# Fitting a nanobody to a virion structural protein

The target, a virion structural protein from an unclassified virus: MPLVKKRLSIAAGATSDQVLAGTTYEYVDPGTRIVVAAAVDTVGSATADTTMDFNVNNAEFSKNASVSALVTGEPFGWNGNYAMNDMVTTGQVRNRPVITFTNGTAATRTVDVAVFIGG

The starting nanobody: QVQLQESGGGLVQAGSSLRLACAATGSIGDITIMGWYRQAPGKQRGMVAIINHKDRPYYADSVKGRFTISRDNAKNTVYLQMNSLKPEDTATYYCHAAVKERSGYGSRSYEYWGQGTQVTVSS

Modelled complex:
């Protein structure tokens, strides 16, 4: 099963590169299921301001969506409590999914991300 | 390109107030944070106050309760109200902005700095 996993280090105020850059999933066919899961590994209350944008072509599926903190002892994966989007691409042309994270906190944050791409 | 213009610095007595302003102009994308850093001679530049893309402020511990950051989104301008100033607040204050620019393959983040404005607090 196609799964893209990355661990991002994002400086204060910065936005990550597109998660799918350099993968074979920069474009996907219509009818492709995409599940995006993410967790920030920060202790404390800063999770509200680490956020995700998820677009497919020009459609926004998430904008400034808060990323939950990774809970000690809870497994991280695309099919658990950290899923933020679960959608199926549509239309008549290849779709370009774009996933980025913005760190609106005053310290560097690490984000674990998992993207399931199925068909 | 983004340009940051600071104003409002000066020389004041301890216990006084000052208000700094920083206006962002030019080819402005999505500003993700905007705010103020300061640097005293011989010290490293440190965060004073920022306001982020969700309009949430963050402050250095040394200024909490005395300084207030606010933003006018229509003017792309951030303000720092500095009350109860102390000699320890003496520094060059730099406006800072992080800007997200969308590209065909994702986003990129750019940092911009102002030239600095001097705040001097005498006892």

The site spans several target strands and their neighboring loops. The binder's CDR1 loop sits against target Gly13 and Thr102, CDR2 meets target Asp49 and the stretch from Gly104 to Ala106, and CDR3 reaches across target Ala14, Thr15, Asp53 and Arg96. Residues are numbered sequentially along each chain, without an antibody numbering scheme.

All structures and binding effects here are computed, and none is measured. Each candidate is made from, and compared with, the best design so far, called the reference.

## CDR2 and the loops around target Asp49

The first candidate carries Tyr58→Gly in CDR2, and predicted binding drops sharply. In the reference, the tyrosine hydrogen-bonds to target Asp49 and rests against Asp49, Thr105 and Ala106. With glycine, the binder has no reliable modelled position on the target. Losing both a broad ring and its hydroxyl probably removes an anchor.

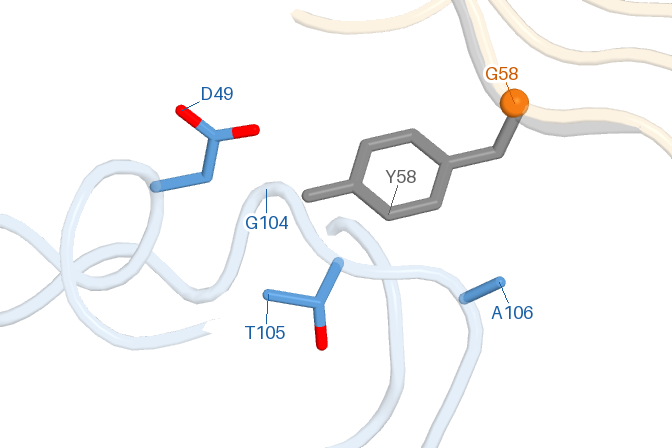
Tyr58→Gly is overlaid on the reference pose, with the old residue in gray, the new one in orange, and target Asp49, Gly104, Thr105 and Ala106 in blue. In every panel, a dashed line is a polar contact in that particular model; some don't hold up in repeat predictions, and the text doesn't count them.

Pairing Asn52→Ile in CDR2 with Ser103→Gly in CDR3 raises a flag for a large predicted loss of affinity. Binder Asn52 hydrogen-bonds to target Asp49 and the Gly104 backbone, which an isoleucine side chain cannot do, while binder Ser103 has no lasting contact. That makes position 52 the likelier cause, but the mutations come together and the candidate's placement is uncertain.

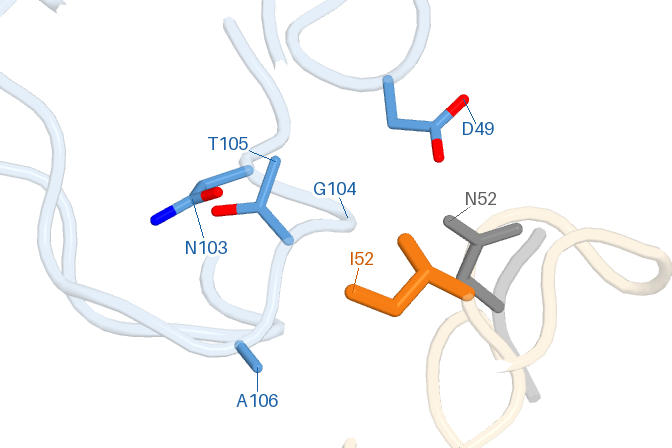
Asn52→Ile is overlaid on the reference pose beside target Asp49 and Asn103 through Ala106.

## CDR1 beside target Gly13

Thr32→Trp in CDR1 is expected to leave the binder holding the target less tightly. The threonine hydrogen-bonds to the backbone of target Gly13 and lies against Thr102. No dependable arrangement emerges with tryptophan, whose double ring may be too bulky for this spot.

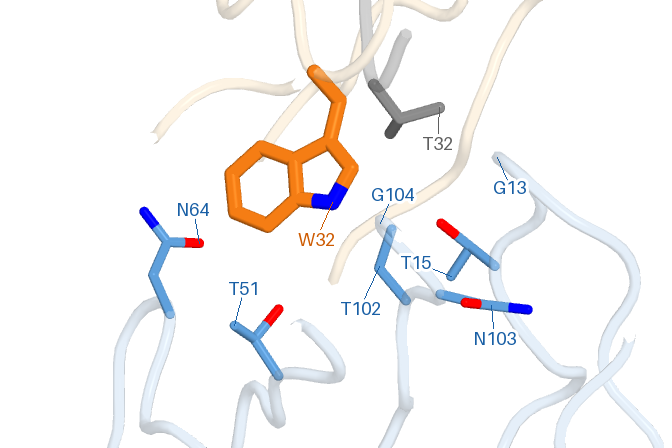
Thr32→Trp is shown with nearby target residues, including Gly13, Thr15 and Thr102.

## The middle of CDR3 and the CDR2 turn

Gly106→Ser in CDR3 makes the binder no better or worse at binding, as modelled. The glycine only grazes target Arg96 and Val98, and serine finds no consistent partner. A hydrogen bond from the binder's Tyr105 backbone to target Arg96 disappears at little apparent cost. The starting design remains the reference.

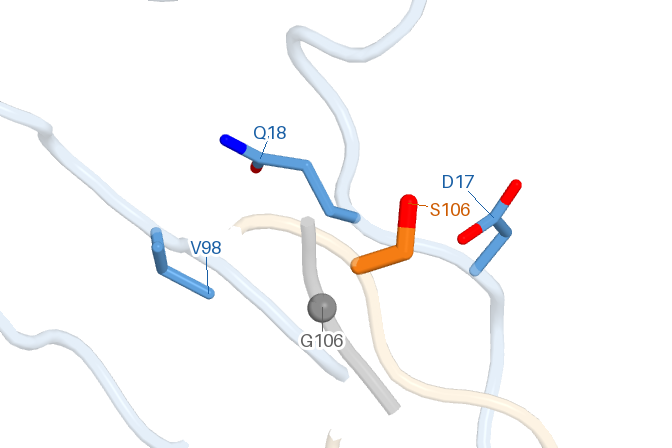
Gly106→Ser appears with target Asp17, Gln18 and Val98.

For Lys54→Asn in CDR2 together with Ser107→His in CDR3, the computed call is a gain in binding. The lysine hydrogen-bonds to target Ser66 and the Ala48 backbone, whereas the shorter asparagine bonds to Asp49. At binder position 107, a serine that merely brushes the surface becomes a histidine resting on target Asp53.

Other contacts shift too. Binder Ile33 reaches target Gly104, and binder Lys100 adds a hydrogen bond to target Asn64 and contact with Thr102. Meanwhile, binder His53 lets go of target Thr51 and Thr102, and binder Asn52 loses its packing against target Gly104. Neither mutation can take sole credit, and both enter the new reference.

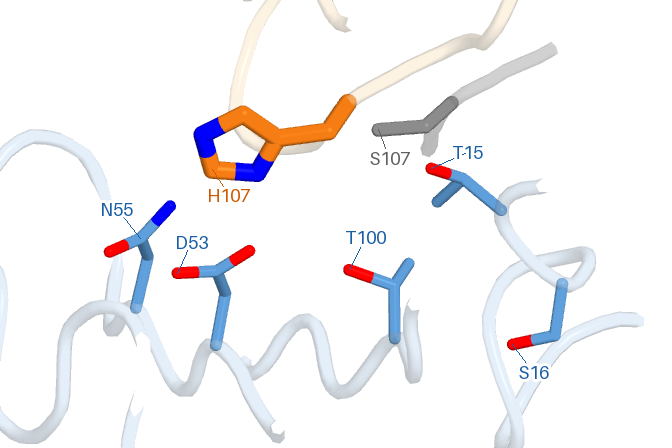
Ser107→His is shown among target Thr15, Ser16, Asp53, Asn55 and Thr100.

## CDR1 and the target strands

With Thr32→Ser in CDR1 and Arg108→Tyr in CDR3, binding is expected to fall steeply. In this reference, binder Thr32 sits against target Gly13 and Thr102, while binder Arg108 only skims target Thr15. The candidate cannot be placed with confidence. Serine lacks threonine's methyl group and may pack less well, though the change at 108 could also contribute.

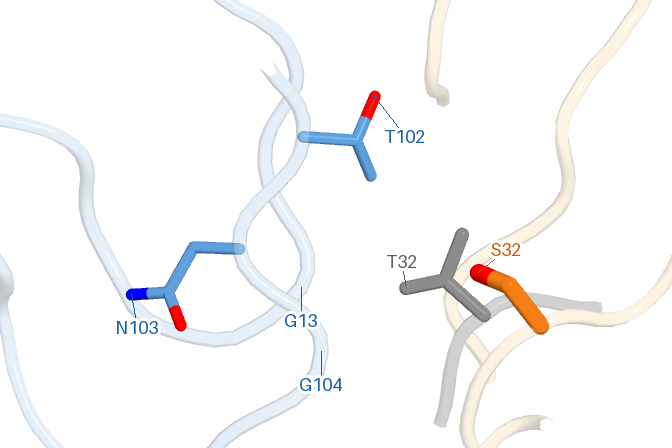
Thr32→Ser is overlaid on the reference pose near target Gly13, Thr102, Asn103 and Gly104.

When CDR1 takes Asp30→Tyr, predicted binding goes up. The aspartate has no regular partner, but tyrosine lies against target Asn64, so its ring plausibly extends the interface. Elsewhere, binder Ser109 trades packing against target Thr15 for a hydrogen bond to it. Tyr30 is carried forward.

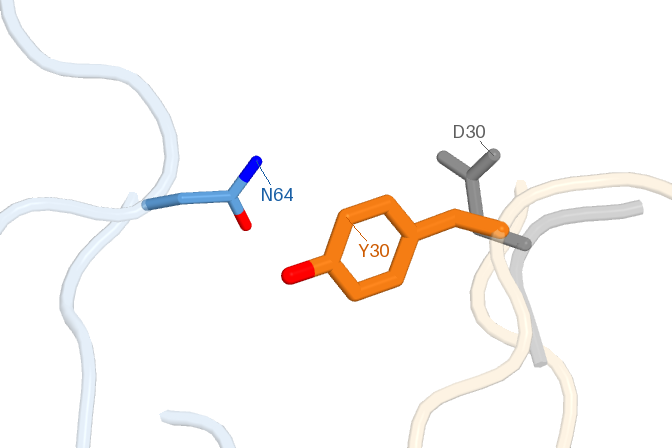
Asp30→Tyr appears beside target Asn64.

Thr32→Ile in CDR1 is flagged as a predicted affinity gain. The threonine now packs against target Thr102 alone, while isoleucine covers Gly13 as well. It keeps threonine's branched shape and adds nonpolar surface, which may fill the space without tryptophan's bulk. Although binder Ser109 loses hydrogen bonds to target Thr15 and the Gly13 backbone, this candidate becomes the reference.

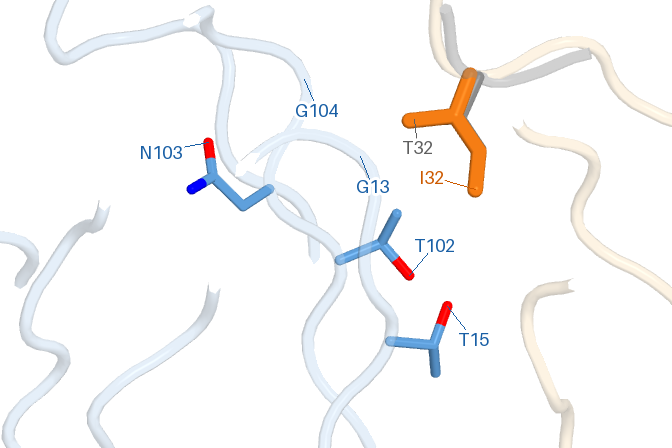
Thr32→Ile is shown with target Gly13, Thr15 and Thr102 through Gly104.

## CDR3 from target Thr15 to Asp53 and Glu60

Ser109→Phe in CDR3 is predicted to leave the binder attached far less tightly. The serine lies close against target Ala14 and Thr15 and hydrogen-bonds to the Thr15 backbone. Phenylalanine yields no convincing bound structure, perhaps because a large ring cannot fit so near the strand.

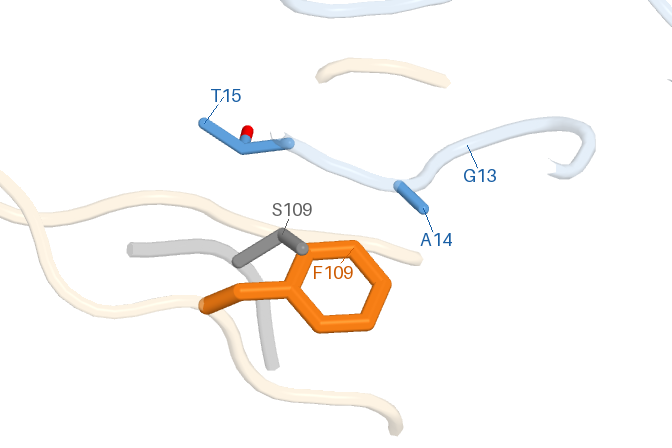
Ser109→Phe appears alongside target Gly13, Ala14 and Thr15.

Arg102→Ser, also in CDR3, makes the modelled binding worse. The arginine forms a salt bridge with target Glu60, whereas the short, neutral serine keeps no steady hold on the target. The binder's Tyr105 backbone also loses its hydrogen bond to target Asn55, suggesting that the charge pair helps seat this part of the loop.

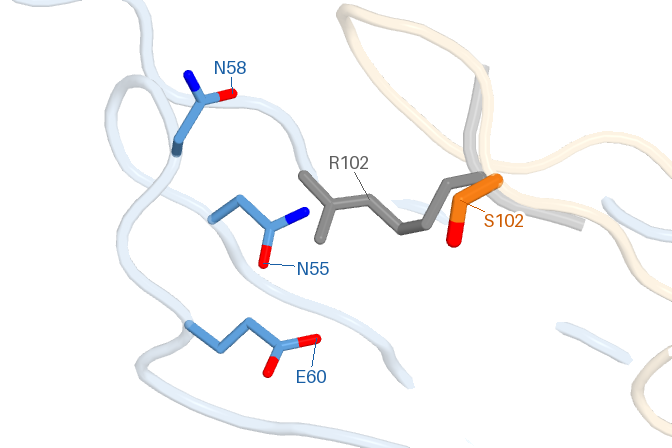
Arg102→Ser is shown with target Asn55, Asn58 and Glu60.

The computed verdict on Ile33→Leu in CDR1 plus Lys100→Glu in CDR3 is a large loss of binding. Binder Ile33 contacts target Gly13 and Gly104. Binder Lys100 forms a salt bridge with target Asp53, hydrogen-bonds to Asn64 and leans on Thr102. Glutamate would put a negative charge near that aspartate, a likely source of repulsion. With no trustworthy structure and no separate test, however, leucine's different branching may share the blame.

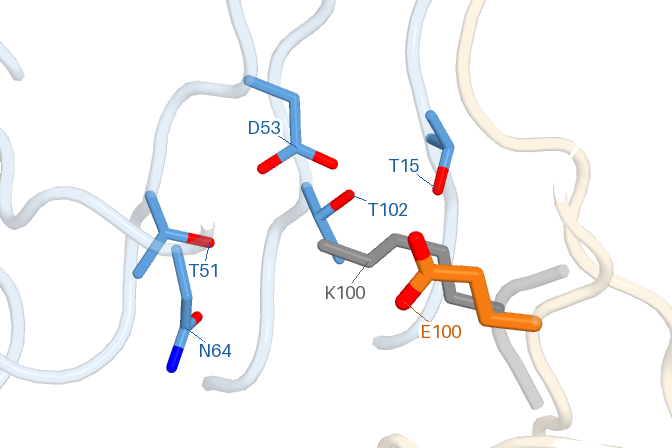
Lys100→Glu appears among target Thr15, Thr51, Asp53, Asn64 and Thr102.

## Rings in CDR2 and CDR3

For Tyr58→Gly, now made in the current reference, binding is expected to fall. Here the CDR2 tyrosine contacts target Ala46, Thr105 and Ala106 and hydrogen-bonds to Asp49. Glycine retains only a faint touch on Ala106, and a new contact between binder Ile33 and target Ala12 does not make up the difference. The penalty is milder than in the starting design, possibly because the accumulated mutations help hold the binder in place.

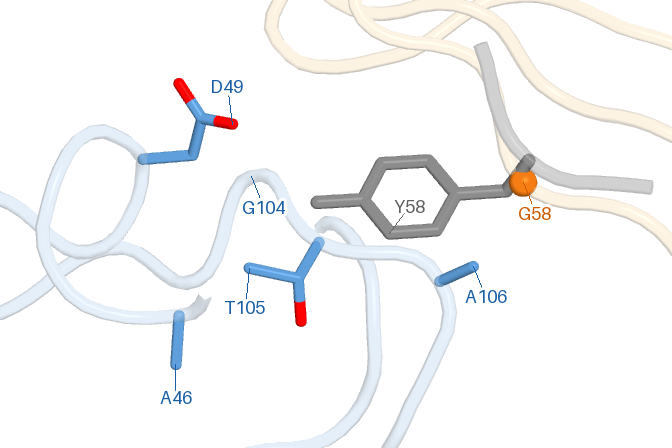
Tyr58→Gly is shown with target Ala46, Asp49 and Gly104 through Ala106.

With His107→Tyr in CDR3, predicted binding stays about where it is. Either ring rests on target Asp53, and tyrosine adds a hydrogen bond to target Glu60. The contacts do not explain why that addition brings no clear benefit. The reference keeps His107.

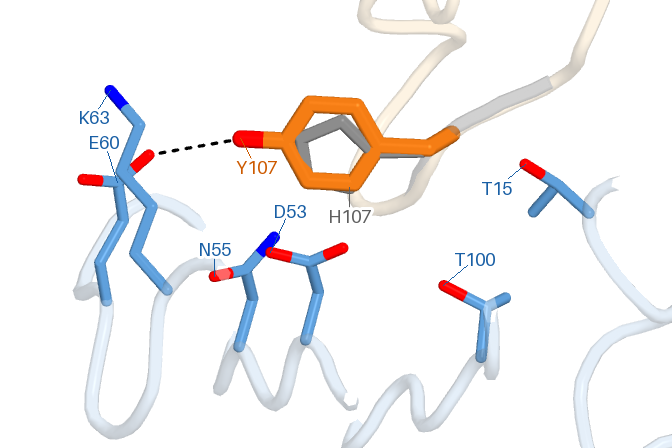
His107→Tyr appears with target residues including Asp53, Asn55 and Glu60.

## The CDR3 stem beside target Gly13

Ala98→Leu and Arg108→Lys, both in CDR3, are flagged for a large predicted drop in affinity. The small alanine sits directly against target Gly13, while the arginine hardly reaches target Thr15. No clear binding position emerges for the pair. Crowding by leucine seems a likelier cause than a peripheral swap that preserves charge, but neither mutation is tested alone.

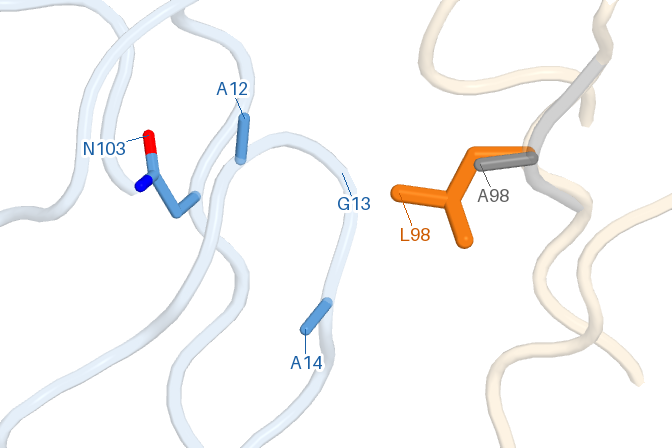
Ala98→Leu is overlaid on the reference pose beside target Ala12, Gly13, Ala14 and Asn103.

## The target loops at Asp49 and Arg96

Asn54→Arg in CDR2 is expected to loosen the binder's hold. The asparagine hydrogen-bonds to target Asp49. Arginine forms a salt bridge there and hydrogen-bonds to target Ser66 and the Ala48 backbone, the original lysine's partners. These contacts look attractive and do not explain the loss, although ordering a long, flexible side chain and stripping away its water could offset them.

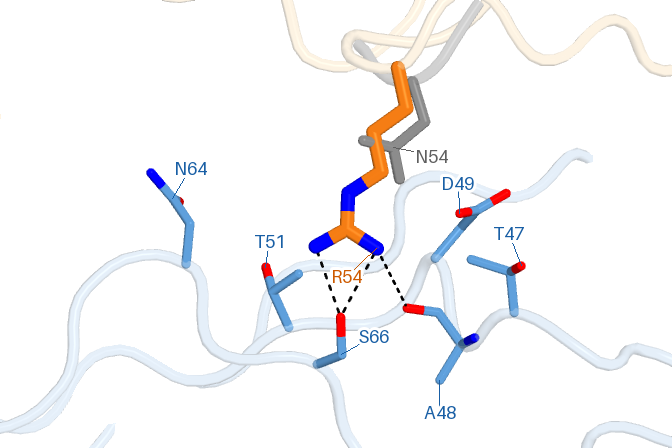
Asn54→Arg is shown with target residues including Ala48, Asp49 and Ser66.

Combining Tyr58→Lys in CDR2 with Tyr105→Leu in CDR3 makes predicted binding much worse. Binder Tyr58 has its ring against target Ala46, Thr105 and Ala106 and a hydrogen bond to Asp49. Binder Tyr105 lies against target Asn57, Asn58 and Arg96, with its backbone bonded to Asn55. The candidate has no dependable placement. Neither replacement offers a flat aromatic face, so packing may suffer at either site or both.

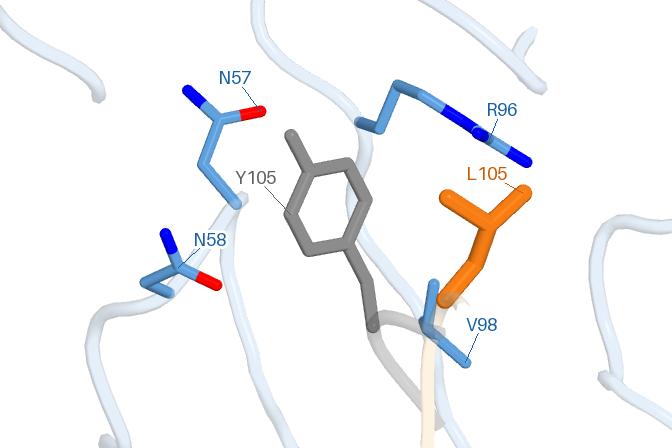
Tyr105→Leu is overlaid on the reference pose near target Asn57, Asn58, Arg96 and Val98.

## The whole interface

The best design carries Asp30→Tyr, Thr32→Ile, Lys54→Asn and Ser107→His. It is predicted to bind far better than the starting nanobody, and its interface is modelled with confidence.

Its sequence: QVQLQESGGGLVQAGSSLRLACAATGSIGYIIIMGWYRQAPGKQRGMVAIINHNDRPYYADSVKGRFTISRDNAKNTVYLQMNSLKPEDTATYYCHAAVKERSGYGHRSYEYWGQGTQVTVSS

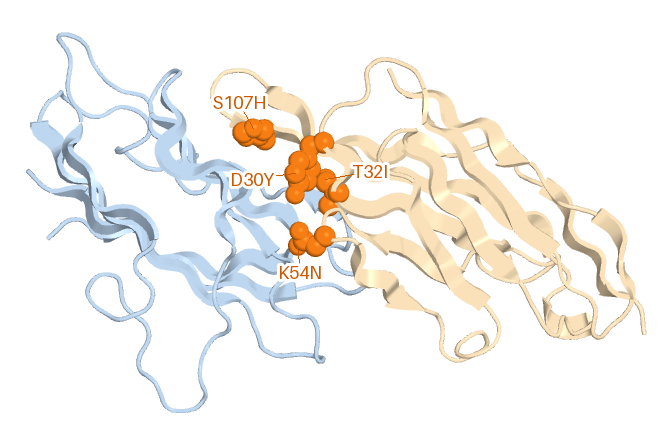
The final complex shows the target in pale blue and the binder in pale orange, with side chains that differ from the start as orange spheres.

In CDR1, the predictions favor tyrosine at binder position 30 against target Asn64, and a medium-sized, branched, nonpolar residue at 32 over target Gly13 and Thr102. In CDR2, they favor keeping the aromatic Tyr58, which joins binder Asn52, Asn54 and Arg56 around target Asp49. A compact amide suits position 54 better than arginine does.

In CDR3, the favored design meets target Asp53 and Glu60 with the positive charges of binder Lys100 and Arg102, and accepts either histidine or tyrosine at 107. It keeps binder Tyr105 against target Arg96, and the small Ala98 and Ser109 beside the target strand from Gly13 to Thr15. The evidence for binder positions 52, 98, 100 and 105 is less direct, since it comes from paired mutations.

The predictions argue against stripping the side chain from binder Tyr58, replacing Arg102 with a short neutral residue, or putting large rings at 32 and 109. More tentatively, they also disfavor a negative charge at 100 and extra bulk at 98.